Student: The target is a winged helix-turn-helix domain-containing protein from Thermoleophilia.

Target sequence: MEAATTGQGERLRAGELEVRPDEFLAVAAGERLELTARELELLTALLRRAGRIVSREELHVSVWGAPYRKSDRSVDVYVGKLRQKLEDALPGRRFIHTHFGFGYRLQAEFRP

Starting nanobody: QWQLVESGGGLVQAGGSLRLSCTASGFAIIREDMGWYRQTAGNEREWVAFIYDGNSTVYADSVKGRFTISRDNAKNTVYLQMNSLKPEDTAVYYCAASRYRGPQDDAYWGQGTPVTVSS

This is the structural model for those sequences.
């Protein structure tokens, strides 16, 4: 399926994962992922920045709309929730990678 | 239990090359993200290069084109080939592996291997 990139309905893809933020929809290998609103917002933020290492500060502002403090673990908690749901839906695929001390990067990888 | 042991550090003149090795035990590196970090005196540890479980690689801007991360799954070893070394590359270099667990990954670190690049 080819993604539409014009101004109608954003489609974000990485491997078998697709997110359509305007429809509140996430799909893994053709099946809907059951994400909370916060999980979908975090996944969207990462997909929009696919291939970049994104700081916790940037993710926190983008998803929670509030300044980040170093003791804040909300981003980490929701990354963990996303990872579990993605692993359950797409065994053998890893999407969200930790760069300790720097942030997270979304990159679809097939584990051999 | 997971262990990482770095080797290959030392003293080298600017423009020279070193190859760092990181041998893992207790797990197979073929299925894990592996990375190199470095730390200079008085500064926070910074990332240098990663190799992901699908063999994609990413590099910090300061080392692109000069450093290459690779792995040998048969030897359970990750390498960092460092070419065209500069004095600002002087640091202790650390190998790291991620273990996905709960809300936050566990990081496993080696002891570090010092690299000094003289002018």

All structures and binding outcomes here are predictions, with no affinity measurements behind them.

Numbering each chain sequentially, what does p.Tyr52Gln do in the binder's CDR2?

Tutor: The modelled interface deteriorates sharply. Tyr52 lies against the target's His97, His99, Arg105 and Glu109, hydrogen bonding to His99 and Arg105. With glutamine, the binder cannot be placed reliably. Glutamine can form hydrogen bonds too, so the missing ring and shorter reach are the likely trouble. The starting design remains the incumbent, the best so far.

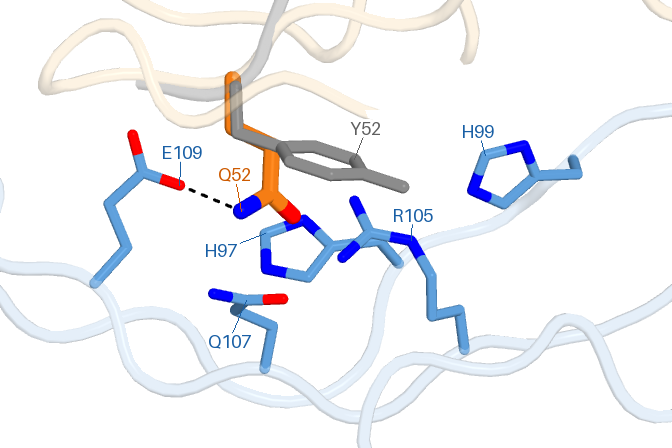
Binder p.Tyr52Gln, with the old side chain gray, the new one orange, and target His97, His99, Arg105 and Glu109 blue. These views use one predicted model apiece and draw its polar contacts as dashes; some don't hold up in repeat predictions, and the text doesn't count them.

Student: What about p.Tyr100Leu in CDR3?

Tutor: This candidate's modelled interface deteriorates badly. The binder's Tyr100 rests against target Arg83 and Arg94, while the leucine version has no dependable pose. Aromatic rings pair well with arginine's flat, charged end, which leucine probably cannot imitate.

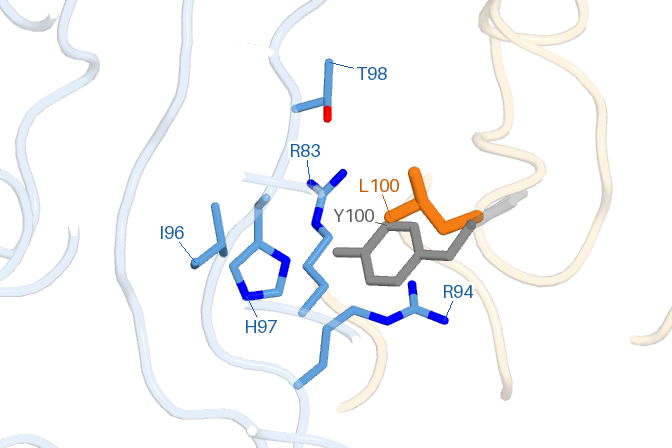
Binder p.Tyr100Leu, laid onto the earlier design's pose, with target Arg83, Arg94 and Thr98.

Student: And p.Ser98Thr, in the same loop?

Tutor: The modelled interface improves. The binder's serine only grazes the target's Thr98 and Phe100, whereas threonine packs against Phe100. Its extra methyl group plausibly gives that ring a nonpolar surface to meet. This candidate becomes the incumbent.

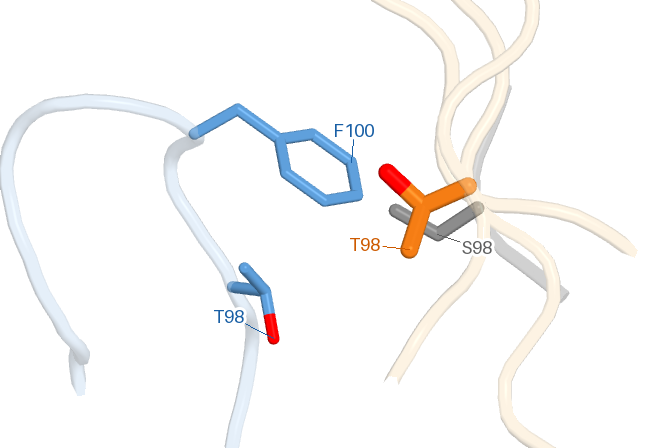
Binder p.Ser98Thr beside target Thr98 and Phe100.

Student: How does p.Tyr100Glu fare on that background?

Tutor: It makes the modelled interface deteriorate severely. In the incumbent, Tyr100 contacts target Arg83, Arg94 and Thr98 and hydrogen bonds to the Thr98 backbone. Glutamate yields no trustworthy pose, suggesting that a charge complementary to the arginines cannot replace the ring and hydroxyl.

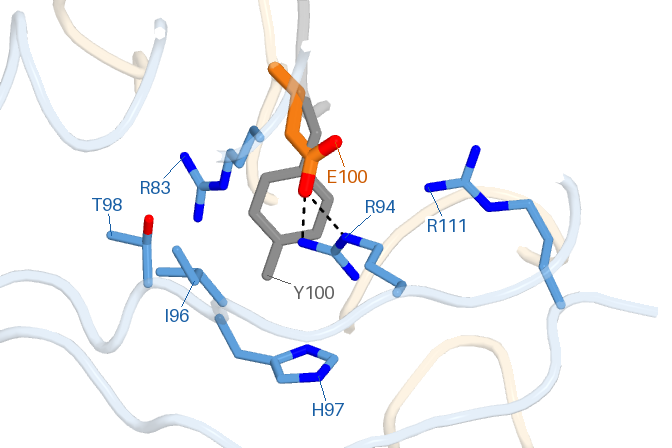
Binder p.Tyr100Glu with target Arg83, Arg94, Thr98 and Arg111.

Student: What happens with p.Gln104Trp, also in CDR3?

Tutor: The modelled interface is essentially unchanged. Glutamine brushes target Arg73, and tryptophan settles against it, but the added contact brings no evident benefit. The incumbent keeps Gln104.

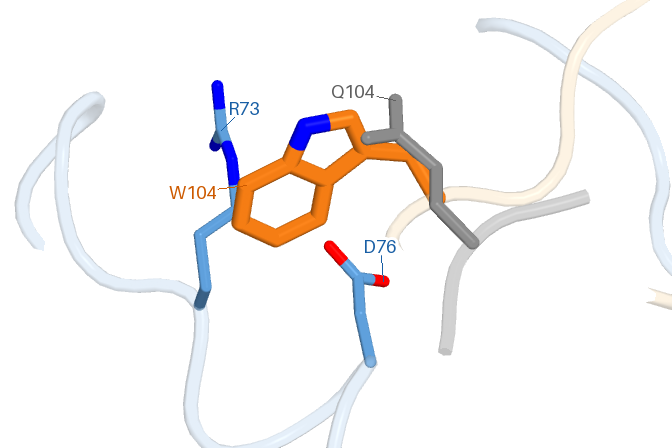
Binder p.Gln104Trp near target Arg73 and Asp76.

Student: And p.Tyr100Met?

Tutor: The modelled interface deteriorates greatly. Tyrosine's packing against the target arginines and its bond to the target's Thr98 backbone give way to an uncertain pose. Flexible, nonpolar bulk seems insufficient here, so Tyr100 stays.

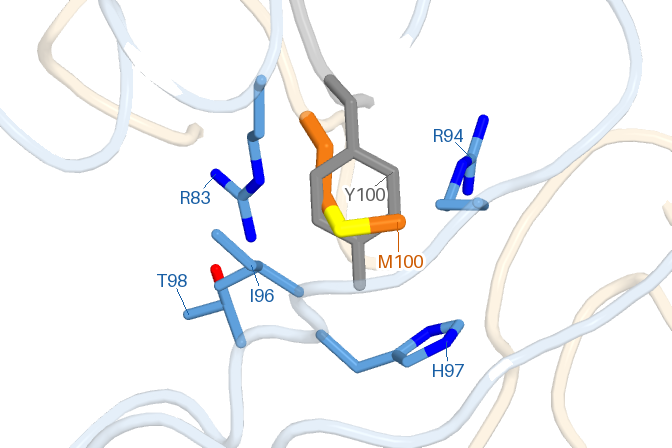
Binder p.Tyr100Met with target Arg83, Arg94 and Thr98.

Student: What does p.Asp53Ala do in CDR2?

Tutor: It improves the modelled interface and is carried forward. Aspartate forms salt bridges with target Arg94 and Arg111 but sits near the negatively charged Glu109. Alanine only skims target Arg94 and Pro112, and the binder's Gly54 loses its backbone hydrogen bond to Glu109. Relief from charge repulsion, or from the cost of stripping water off aspartate, may outweigh those losses.

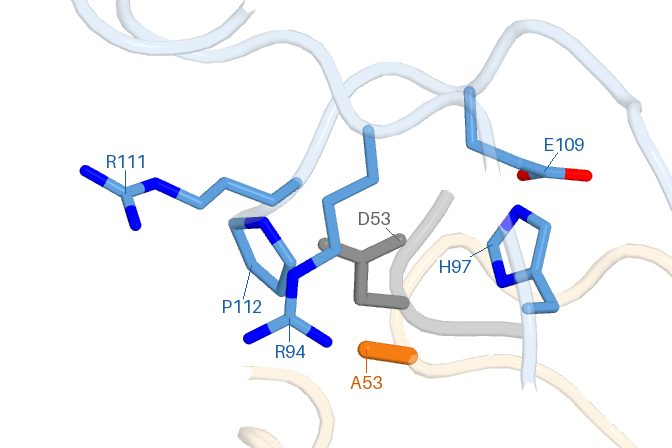
Binder p.Asp53Ala among target Arg94, Glu109, Arg111 and Pro112.

Student: How about p.Ser56Arg, further along CDR2?

Tutor: The modelled interface deteriorates steeply. Serine hydrogen bonds to target Glu109. Arginine makes a salt bridge there and touches Gln107, but brings positive charge close to target Arg105. Packing is also lost between binder Tyr52 and target His99, and between binder Val58 and Arg105. Repulsion and crowding probably cost more than the bridge provides.

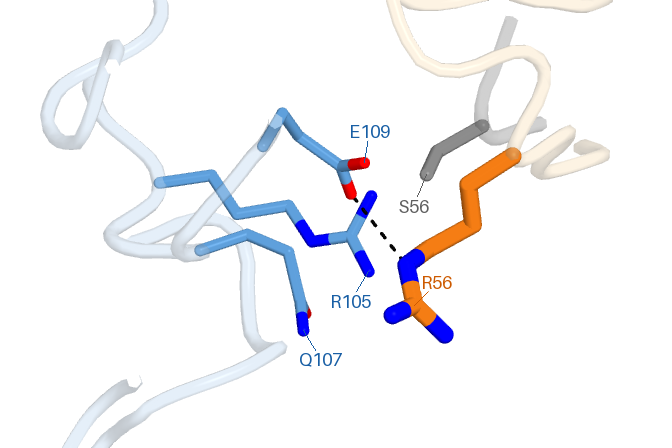
Binder p.Ser56Arg with target Arg105, Gln107 and Glu109.

Student: In CDR1, what follows from p.Asp33Lys?

Tutor: A large deterioration of the modelled interface. Asp33 makes a salt bridge with target Arg94 and a hydrogen bond to His97. The lysine candidate has no reliable placement, plausibly because it puts a positive charge beside that arginine.

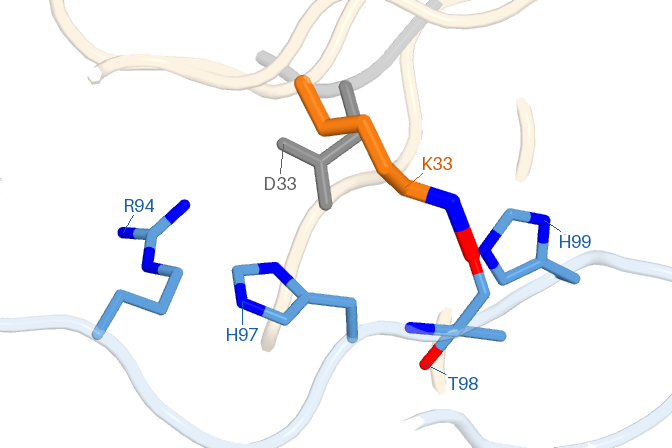
Binder p.Asp33Lys with target Arg94 and His97.

Student: And p.Phe50Asn in CDR2?

Tutor: The modelled interface deteriorates. Phenylalanine packs against target His99, and asparagine keeps that contact while adding a hydrogen bond. Elsewhere, binder Trp47 reaches His99, and binder Arg31 nears the like-charged target Arg111. The contacts do not clearly explain the result, though the broad ring may simply cover His99 better. Phe50 stays.

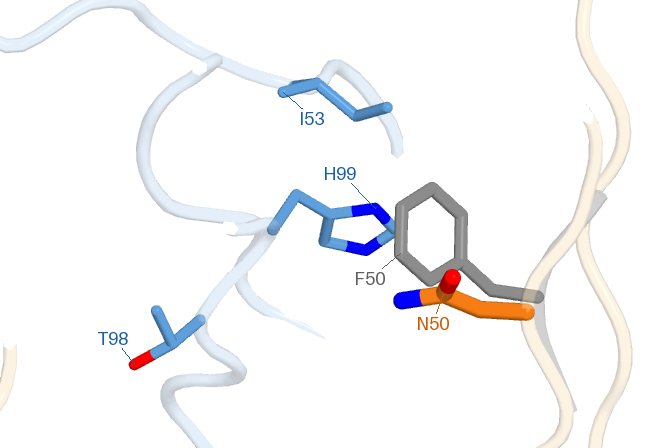
Binder p.Phe50Asn beside target Ile53, Thr98 and His99.

Student: What is the effect of p.Tyr52Asn?

Tutor: Here too the modelled interface deteriorates. Asparagine still meets target His97 and Glu109 and hydrogen bonds to Arg105 and Glu109, but lacks tyrosine's contacts with His99 and Gln107. Binder Val58 also leaves Arg105. Binder Phe50 gains target Ile53 and Gly54 regains its bond to Glu109, apparently too little to offset the missing ring.

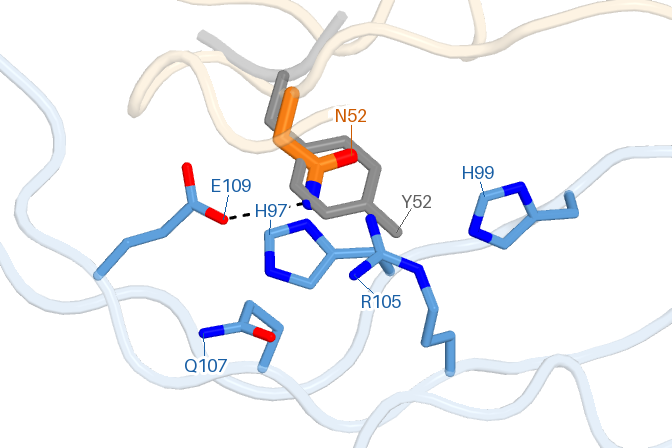
Binder p.Tyr52Asn with target His97, His99, Arg105, Gln107 and Glu109.

Student: How does p.Asp33Ala compare with the incumbent?

Tutor: Its modelled interface deteriorates heavily. Alanine makes no lasting target contact, giving up aspartate's links to Arg94 and His97, and binder Tyr52 slips off target Glu109. New contacts from binder Ala53 to target Pro112 and binder Arg101 to target Glu87 do not compensate. Together with the lysine result, this suggests that aspartate's own interactions matter.

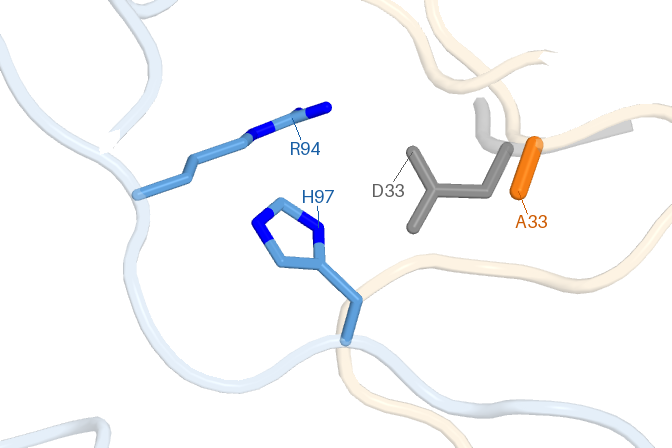
Binder p.Asp33Ala near target Arg94 and His97.

Student: What about p.Tyr52Arg?

Tutor: The modelled interface deteriorates drastically, with no credible pose to inspect. Tyrosine hydrogen bonds to target His99 and Arg105. Arginine might suit the nearby Glu109, but would presumably repel Arg105 and fit the ring's space poorly.

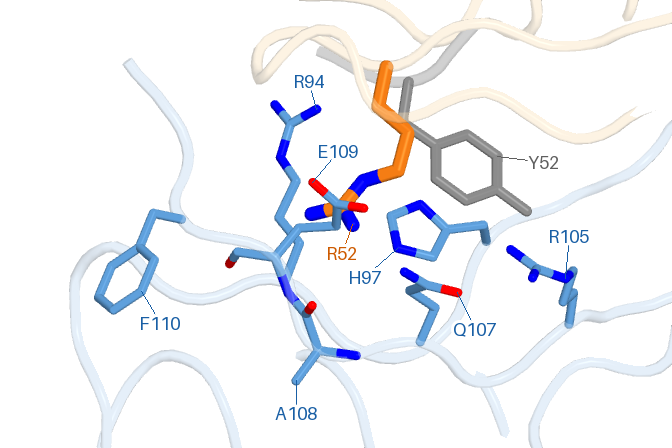
Binder p.Tyr52Arg, laid onto the earlier design's pose, with target His97, Arg105 and Glu109.

Student: And the CDR2 substitution p.Val58Trp?

Tutor: With it, the modelled interface deteriorates. Valine rests on target Arg105, and tryptophan extends that contact to Gln107. However, the binder's Asp105 loses its salt bridge with target Arg83, so the larger side chain may shift the binder's seating. Val58 is retained.

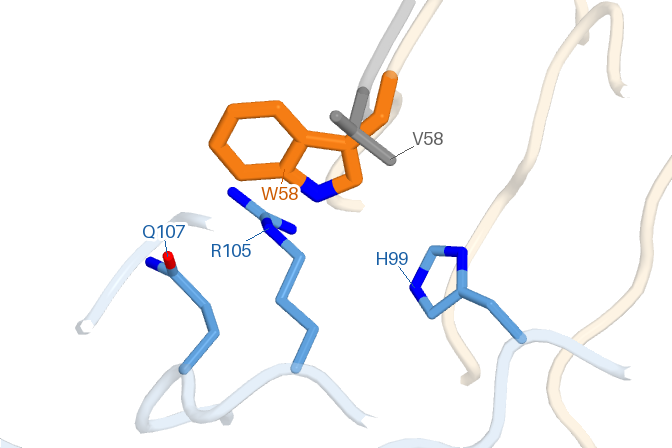
Binder p.Val58Trp with target His99, Arg105 and Gln107.

Student: What does p.Tyr52Asp give?

Tutor: A severe deterioration of the modelled interface. Aspartate forms a salt bridge with target Arg105 and still touches His97 and Glu109, but loses tyrosine's hold on His99 and Gln107. Both it and binder Asp33 now sit near the negative Glu109, and binder Ser56 loses its hydrogen bond there. Repulsion probably compounds the loss of the ring, which would explain why asparagine does less harm.

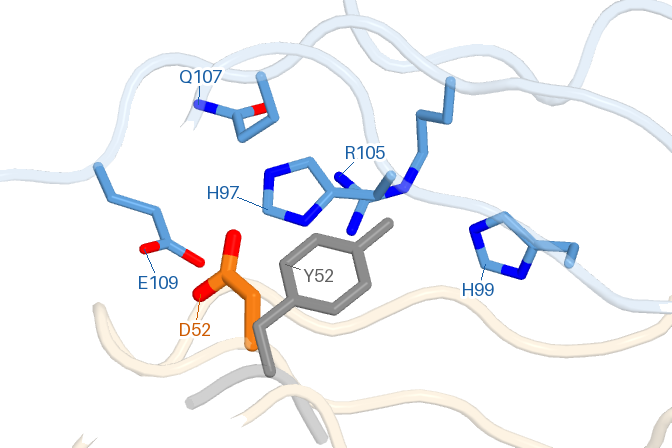
Binder p.Tyr52Asp among target His97, His99, Arg105, Gln107 and Glu109.

Student: How does p.Pro103Asn fare in CDR3?

Tutor: The modelled interface improves, making this candidate the incumbent. Proline has only glancing contact with target Asp76, Val77 and Gly80, on a helix. Asparagine packs against Val77, its backbone hydrogen bonds to target Arg73, and binder Tyr100 gains packing against target Thr98. Because the new bond comes from the backbone, releasing proline's constraint may matter more than adding an amide.

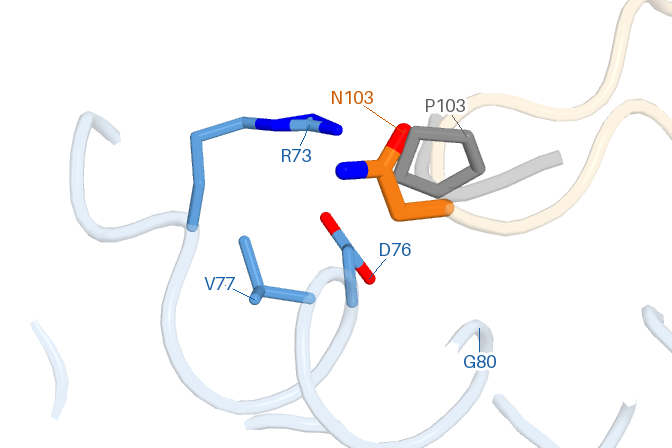
Binder p.Pro103Asn beside target Arg73, Asp76, Val77 and Gly80.

Student: Which design ranks highest overall?

Tutor: The one combining p.Asp53Ala, p.Ser98Thr and p.Pro103Asn. Its modelled interface improves greatly on the start and is predicted with confidence.

Its sequence: QWQLVESGGGLVQAGGSLRLSCTASGFAIIREDMGWYRQTAGNEREWVAFIYAGNSTVYADSVKGRFTISRDNAKNTVYLQMNSLKPEDTAVYYCAATRYRGNQDDAYWGQGTPVTVSS

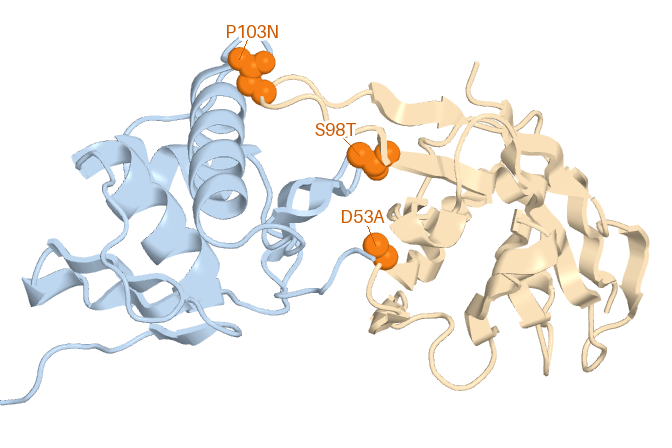
The whole final complex, with the target pale blue, the binder pale orange and side chains that differ from the start as orange spheres.

Student: So what does this target want from a binder?

Tutor: The predictions favor tyrosine at binder positions 52 and 100, and aspartate at 33. Tyr52 combines packing and hydrogen bonding around target His97, His99 and Arg105. Tyr100 meets target Arg83, Arg94 and the Thr98 backbone, while Asp33 pairs with Arg94 and His97. Every replacement tried at these positions makes the modelled interface deteriorate.

Around them, the predictions favor an aromatic Phe50, a small, neutral Ala53, and compact Ser56 and Val58 on the binder. In CDR3, they prefer Thr98 against target Phe100 and Asn103 against the target helix. The binder's Glu32, Tyr37, Trp47 and Asp105 also make contacts, though no candidate tests them.

Avoid removing the aromatic rings, neutralizing or reversing the charge of binder Asp33, or placing bulky residues at 56 and 58. Be especially wary of adding charge near target Arg105 and Glu109, where a side chain that attracts one can repel the other, and a new salt bridge can accompany weaker predicted binding.